Nanobody variants against a MutS-like domain

The target is a Bacteroidales protein containing a domain like the N-terminal domain of the DNA mismatch repair protein MutS. The binding site spans helices, strands and loops, and mixes aromatic side chains with charged ones.

Target sequence: MNGKPNVEPPWMSLKRLIETRMVEILCKEQGNRKYIRLYGAGEYWHAYEESACQLSRIFTECETALFRHKDYPFPVVMVSIPDSELRTYIRQHIPVCDKPDYKKLLVAELSVSEYRAWHEHAVKEFL

Starting nanobody: DVQLVESGGGLVQAGGSLRLSCAASGFSFSKYLMYWGRQAPGKGREWVSGIRSSGGRTYYADSVKGRFTISRDNAKNTLYLQMNNLKPEDTALYYCARFSAAEDFEEYWGQGTQVTVSS

Here is the predicted structure of the unmutated complex.
Amino acid sequence: MNGKPNVEPPWMSLKRLIETRMVEILCKEQGNRKYIRLYGAGEYWHAYEESACQLSRIFTECETALFRHKDYPFPVVMVSIPDSELRTYIRQHIPVCDKPDYKKLLVAELSVSEYRAWHEHAVKEFL
Amino acid sequence: DVQLVESGGGLVQAGGSLRLSCAASGFSFSKYLMYWGRQAPGKGREWVSGIRSSGGRTYYADSVKGRFTISRDNAKNTLYLQMNNLKPEDTALYYCARFSAAEDFEEYWGQGTQVTVSS
């Protein structure tokens, strides 16, 4: 097998995550007011919508991305942080779920109005 | 419309250097992972180097590690590739691309700039 040239780019795991799991992930975010759900892909952890809002308030130097998904009528906001940043944080904030590629953190409750204002702002920043 | 325009290619002797630029417009450049790919004659496209939106994490294919350096200037909406110690194997059409996970997972790329390395 020494001749196989199919080394994929490091960022392809994120594409697979979004391609295969986005509907599931967004369903879990509906009504989410107290958790940050984080999905590992590559050397980064990614959160969506309500979880992304909460994550961005903890990690002010996070990466924010905006995209559309064909099965979802609104823009989706994703927030990403490096694995090293998350490892530092969880030493003092034990996850309620802690798996190799998924973590769930309990956080202070997020109001619907706070989330919607944050989402509107994030969309405006991309326009 | 999304536009990516590469420049800086040319003919160079082995061991030489070139610096490629990619001017981006029509989107929020600072919010996207960007990468360089290349396509040699008669071969498929391959990735070369990538850089996350903040510029804090870079990626290199094994064939170019230590010789190529990717960078970005988000204020100027420009992506760069510094190519040192060029080899004939680096001869290819080089293109910059925007990673997109979301719009039917289509990537946008430029028309490319030709790099030709003579022995």

All structures and binding outcomes here are computational predictions, and none has been measured. Residues are numbered sequentially along each chain, without an antibody numbering scheme. Every mutation is in the nanobody, and each variant is made from and compared with the running best, initially the starting design.

What happens with R52E in CDR2 and A102E in CDR3? The variant is predicted to bind more weakly. Arg52 originally forms a salt bridge with the target's Glu63 and rests against its Tyr44, while Ala102 touches its Phe67. The variant has no reliable pose, but placing one glutamate beside another plausibly turns attraction into repulsion.

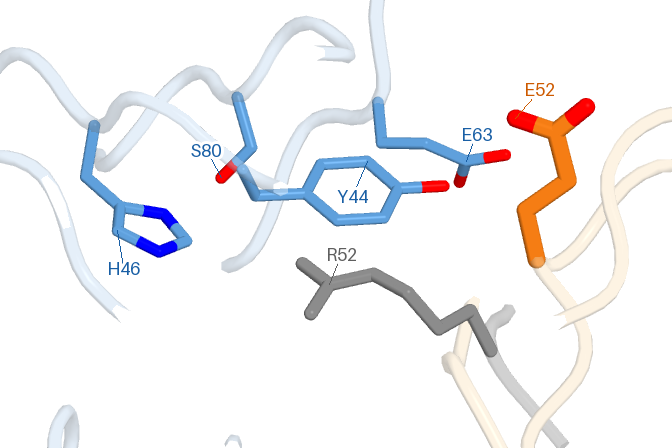
R52E near target Tyr44 and Glu63, with the old side chain in gray, the new one in orange and target residues in blue. Each close-up shows one of several predicted models, with close polar atoms joined by dashes; the text follows the consensus of the predictions, so the two can differ.

How do S54A in CDR2 and A101G in CDR3 fare? Together they are predicted to weaken binding. Ser54 loses the hydroxyl that hydrogen-bonds to target Glu63, and Ala101 loses the methyl that meets target Ile18. Either loss could matter, though the new complex is too uncertain to interpret.

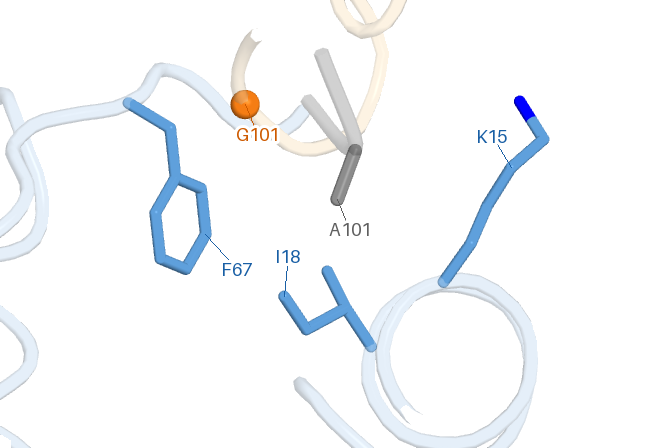
A101G beside target Lys15, Ile18 and Phe67.

What about S28N in CDR1 with A101L? This variant is predicted to bind more tightly and becomes the running best. Where alanine reaches only the target's Ile18, leucine also reaches its Leu14 and Phe67, suggesting a better-filled hydrophobic patch. Asn28 moves a hydrogen bond from the backbone of target Phe126 to that of Glu125, so both mutations may contribute.

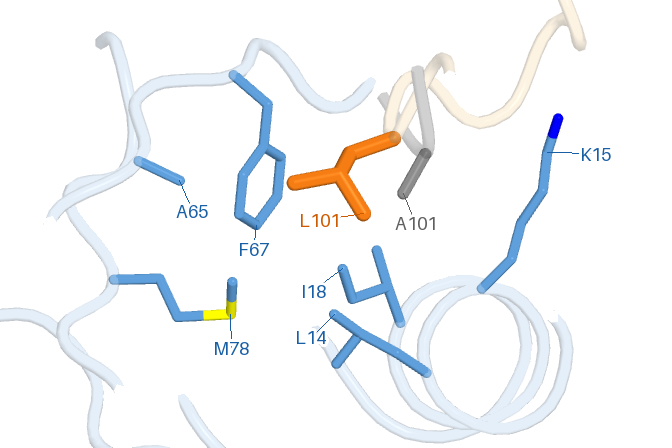
A101L among target Leu14, Ile18 and Phe67.

What do Y32F in CDR1 and S53P in CDR2 do? They are predicted to strengthen binding, and both carry forward. Ser53 only grazes target Glu63, whereas proline sits against it and may also stiffen the loop, although neighboring Ser54 loses its packing there. Tyr32 brushes target Phe126, and Phe32 makes no consistent contact in this model.

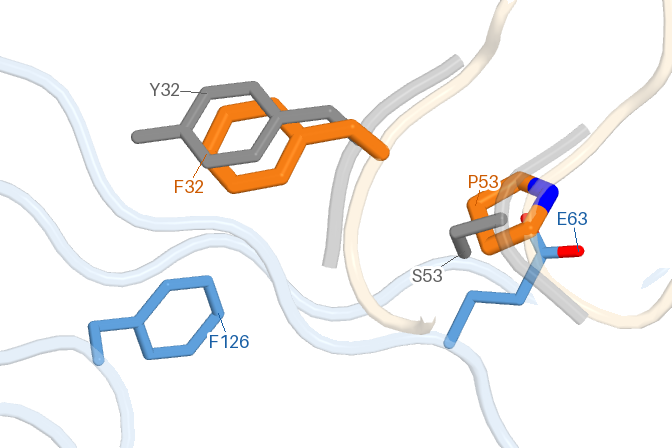
S53P and Y32F with target Glu63 and Phe126.

How does Y35Q in CDR1 combine with L101S? The pair is predicted to be about neutral and is not kept. Like tyrosine, Gln35 lies against target Trp11, and it adds a hydrogen bond. Ser101 leaves the hydrophobic patch for the target's Glu19 and His69. The whole nanobody shifts, with its Lys31 moving from target Phe126 to Leu66, so new contacts may offset those lost.

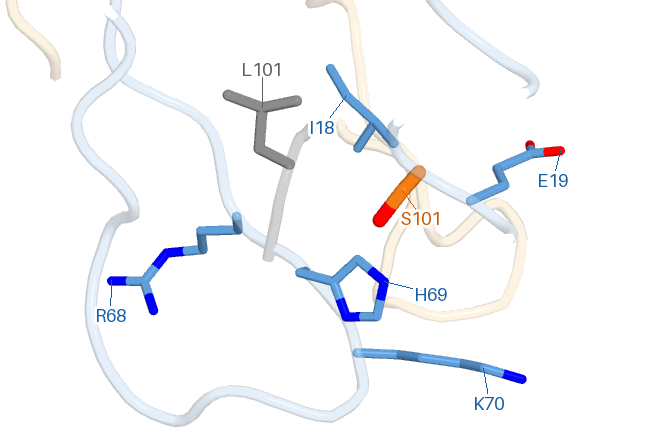
L101S near target Glu19 and His69, with the old binder overlaid on the new pose.

What follows from Y35W with S100P in CDR3? The variant is expected to be a much weaker binder. Trp35 still meets target Trp11, but Pro100 loses the backbone hydrogen bond to target Lys15, and the binder's Leu101 comes away from target Leu14 and Ile18. Proline may distort CDR3, though crowding by the larger tryptophan is also possible.

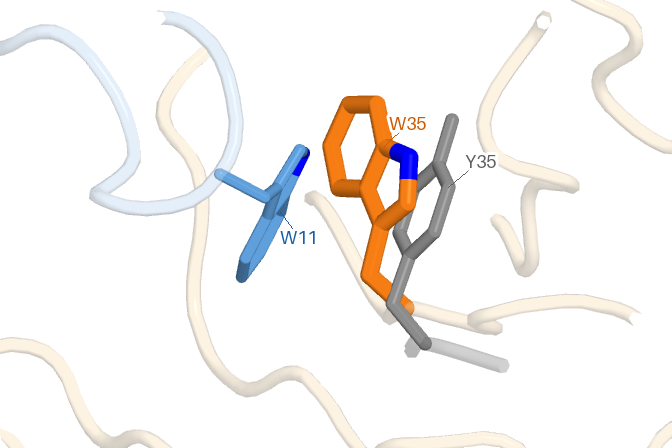
Y35W beside target Trp11.

Where do A102G and F105M, both in CDR3, leave the design? It scores above the running best in the predictions and replaces it. Residue 102 only skims the target before and after, and neither side chain at 105 holds a steady contact. Nearby, however, the binder's Glu103 gains a backbone-to-backbone hydrogen bond with target Arg68 and contact with target Lys70. Glycine's flexibility may let the loop settle there, outweighing a lost hydrogen bond from binder Ser54 to target Glu63.

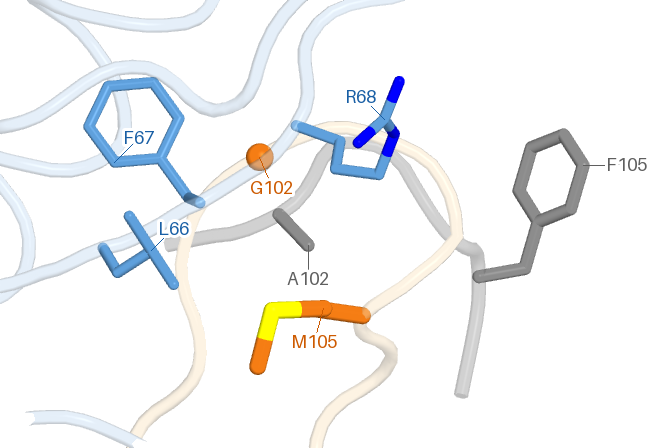
F105M and A102G with target Leu66, Phe67 and Arg68, the old binder overlaid on the new pose.

What is the effect of F32N with R52Y? Predicted binding is much weaker. In the running best, Phe32 now leans on target Phe126, and Arg52 pairs with target Glu63. Asparagine gives up the aromatic ring and tyrosine the positive charge, which are likely costs, but no dependable pose emerges to show the new contacts.

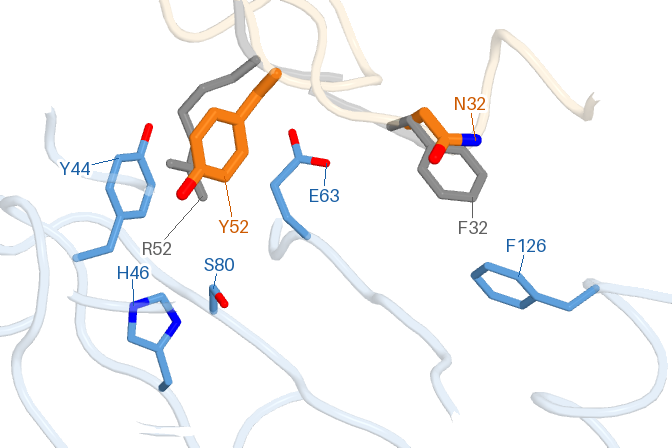
R52Y and F32N with target Tyr44, Glu63 and Phe126.

How does the design respond to N28V and K31A in CDR1? It is predicted to bind more weakly. Valine touches target Phe126 but cannot reproduce the hydrogen bonds from asparagine's side chain to the backbone there and at Glu125. Alanine scarcely reaches the ring that Lys31 lies against, and the binder's Phe32 loses that contact too. Renewed contacts between binder Ser54 and target Glu63 apparently do not compensate.

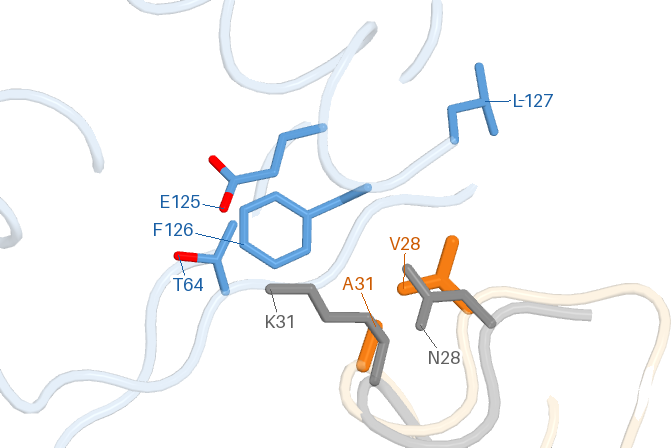
N28V and K31A near target Thr64, Glu125 and Phe126.

What if CDR2 takes R57Y and Y59F? The pair is predicted to be very harmful. Tyr57 rests on the target's Glu43 and Tyr44 but lacks arginine's salt bridge to that glutamate. Phe59 preserves tyrosine's contacts with target Pro10 and Trp11. The lost charge is the more visible explanation, although the missing hydroxyl may also count.

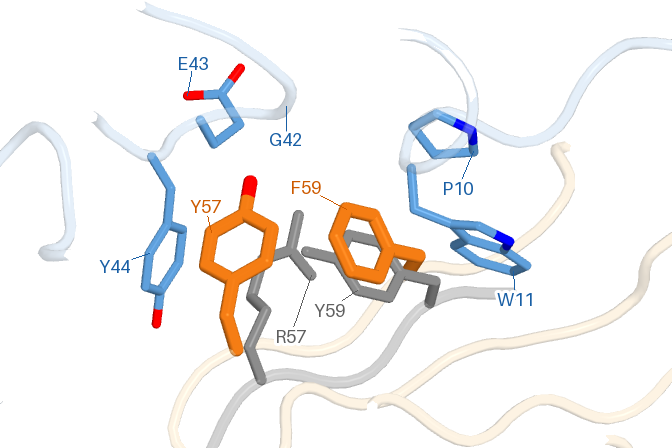
Y59F and R57Y with target Pro10, Trp11, Glu43 and Tyr44.

And L33I in CDR1 with R57P? This variant is also expected to be a far weaker binder. Isoleucine keeps leucine's contact with target Trp11, while Pro57 abandons the salt bridge to target Glu43 and hardly reaches the neighboring Tyr44. That again suggests a need for arginine, though neither variant changes position 57 alone.

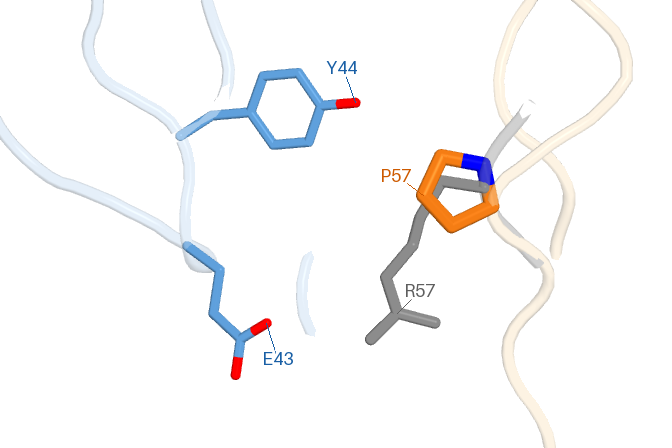
R57P beside target Glu43 and Tyr44.

What comes of F32V and G102L? They are predicted to weaken binding sharply. Valine loses phenylalanine's contact with target Phe126. Leu102 presses against target Arg68, which glycine only brushes, but the binder's Glu103 loses its backbone hydrogen bond to that residue. Both alanine and leucine at 102 can accompany the absence of this bond, hinting that the loop sits more easily without a side chain there.

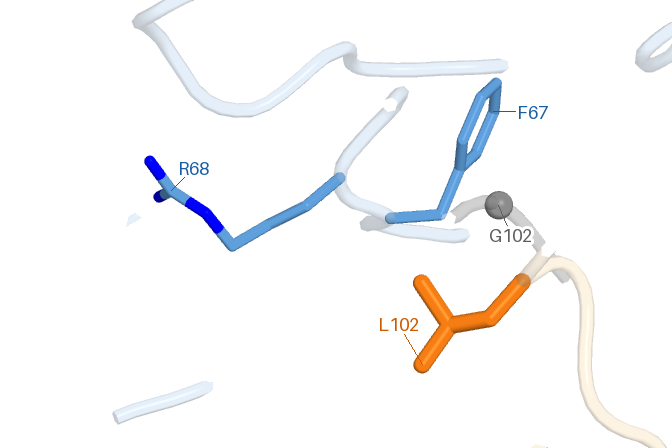
G102L next to target Phe67 and Arg68.

How do G50M and Y59I in CDR2 compare? The variant scores far below the running best in predicted binding. Methionine contacts target Trp11, which glycine hardly reaches, but Ile59 retains only target Pro10, and the binder's Leu33 also loses the tryptophan. The salt bridge from binder Arg57 disappears as well. Added bulk at 50 may displace its neighbors, or the ring at 59 may be needed.

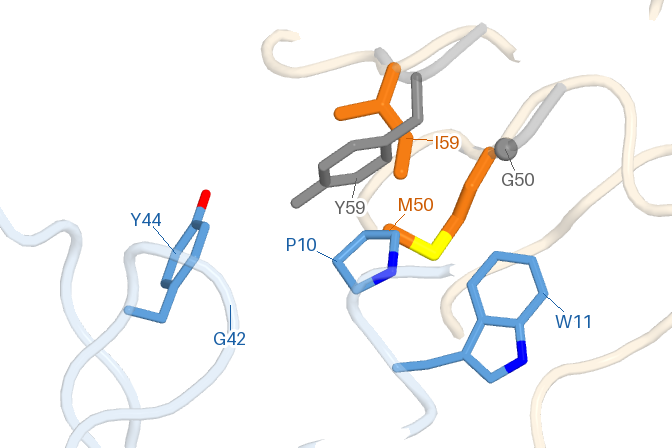
Y59I and G50M around target Pro10 and Trp11.

What does R52N do alongside S100T? The combination is predicted to bind much more weakly. Asn52 hydrogen-bonds to target Glu63 but gives up the salt bridge and the contact with target Tyr44, while the binder's Pro53 loses its packing. Thr100 gains a backbone hydrogen bond to target Lys15. Neutral hydrogen bonds seem a poor substitute for arginine's reach and charge.

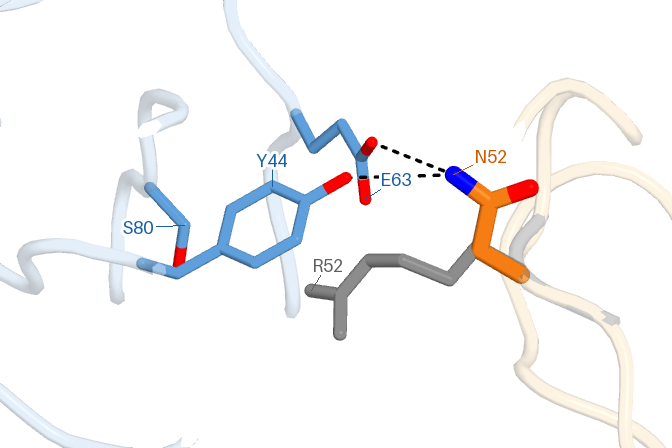
R52N with target Tyr44, Glu63 and Ser80.

What about F99Y and E103D in CDR3? The predicted effect is strongly harmful. Tyr99 keeps phenylalanine's contacts with the target's Trp11 and Lys15, adding Met12 and a hydrogen bond to the Trp11 backbone. The shorter Asp103 retains its hydrogen bonds but loses target His69. Since contacts are mostly kept or gained, they do not explain so large a drop.

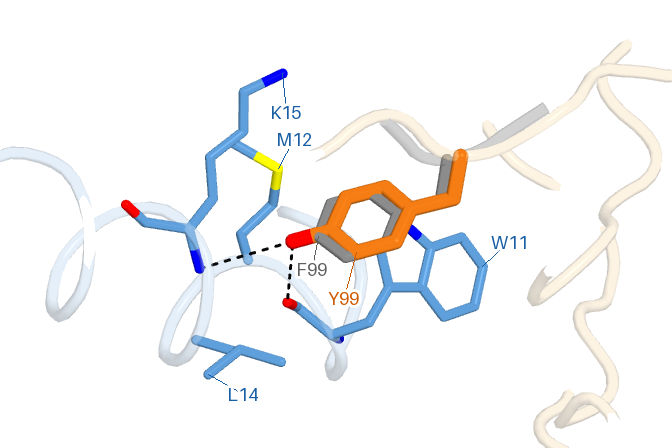
F99Y among target Trp11, Met12 and Lys15.

How do Y59L and S100D turn out? They are predicted to weaken binding greatly. Leucine still touches target Pro10 and Trp11, and Asp100, like serine, only grazes target Lys15. The binder's Arg57, however, trades its salt bridge with target Glu43 for contacts with target Tyr44 and Pro82. Both nonaromatic replacements at 59 coincide with this loss, so the ring may help position the arginine.

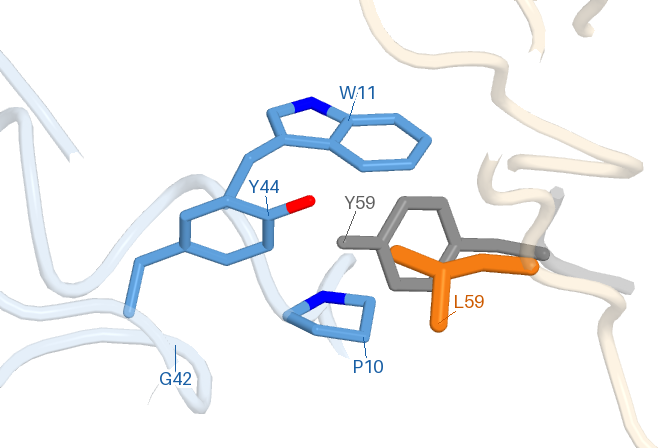
Y59L near target Pro10, Trp11 and Tyr44.

The best design overall carries S28N, Y32F, S53P, A101L, A102G and F105M. It is predicted to bind far more tightly than the start, with moderate confidence in the modelled interface.

Final nanobody: DVQLVESGGGLVQAGGSLRLSCAASGFNFSKFLMYWGRQAPGKGREWVSGIRPSGGRTYYADSVKGRFTISRDNAKNTLYLQMNNLKPEDTALYYCARFSLGEDMEEYWGQGTQVTVSS

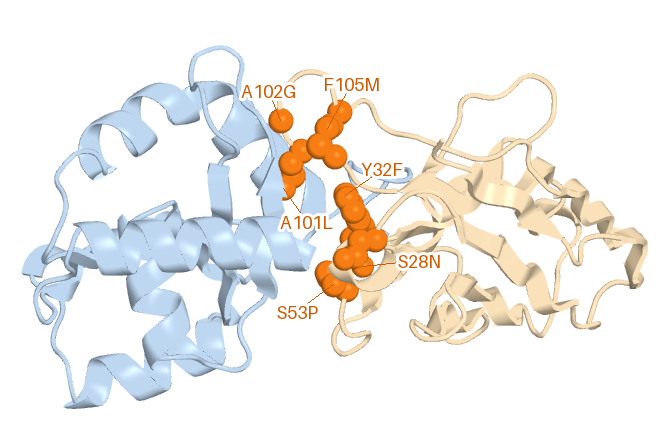
The final complex, with the target in pale blue, the binder in pale orange and side chains that differ from the start as orange spheres.

The predictions favor a binder that surrounds the target's Trp11 with hydrophobic and aromatic side chains, here Leu33, Tyr35, framework Trp47, Tyr59 and Phe99. They favor arginines at 52 and 57 to pair with target Glu63 and Glu43, along with proline at 53. In CDR1, Asn28 supplies hydrogen bonds to the target backbone, while Lys31 and Phe32 cover target Phe126. In CDR3, the preferred arrangement has Leu101 on the target's Leu14, Ile18 and Phe67, glycine at 102, and Glu103 along the target loop from Arg68 to Lys70.

Because the mutations come in pairs, preferences at single positions remain inferences. With that limit, the predictions argue against replacing either arginine, removing the rings at 32 and 59, adding bulk at 35, 50 or 102, or changing Ser100. Even conservative swaps at 99 and 103 are disfavored together, despite the contacts they add.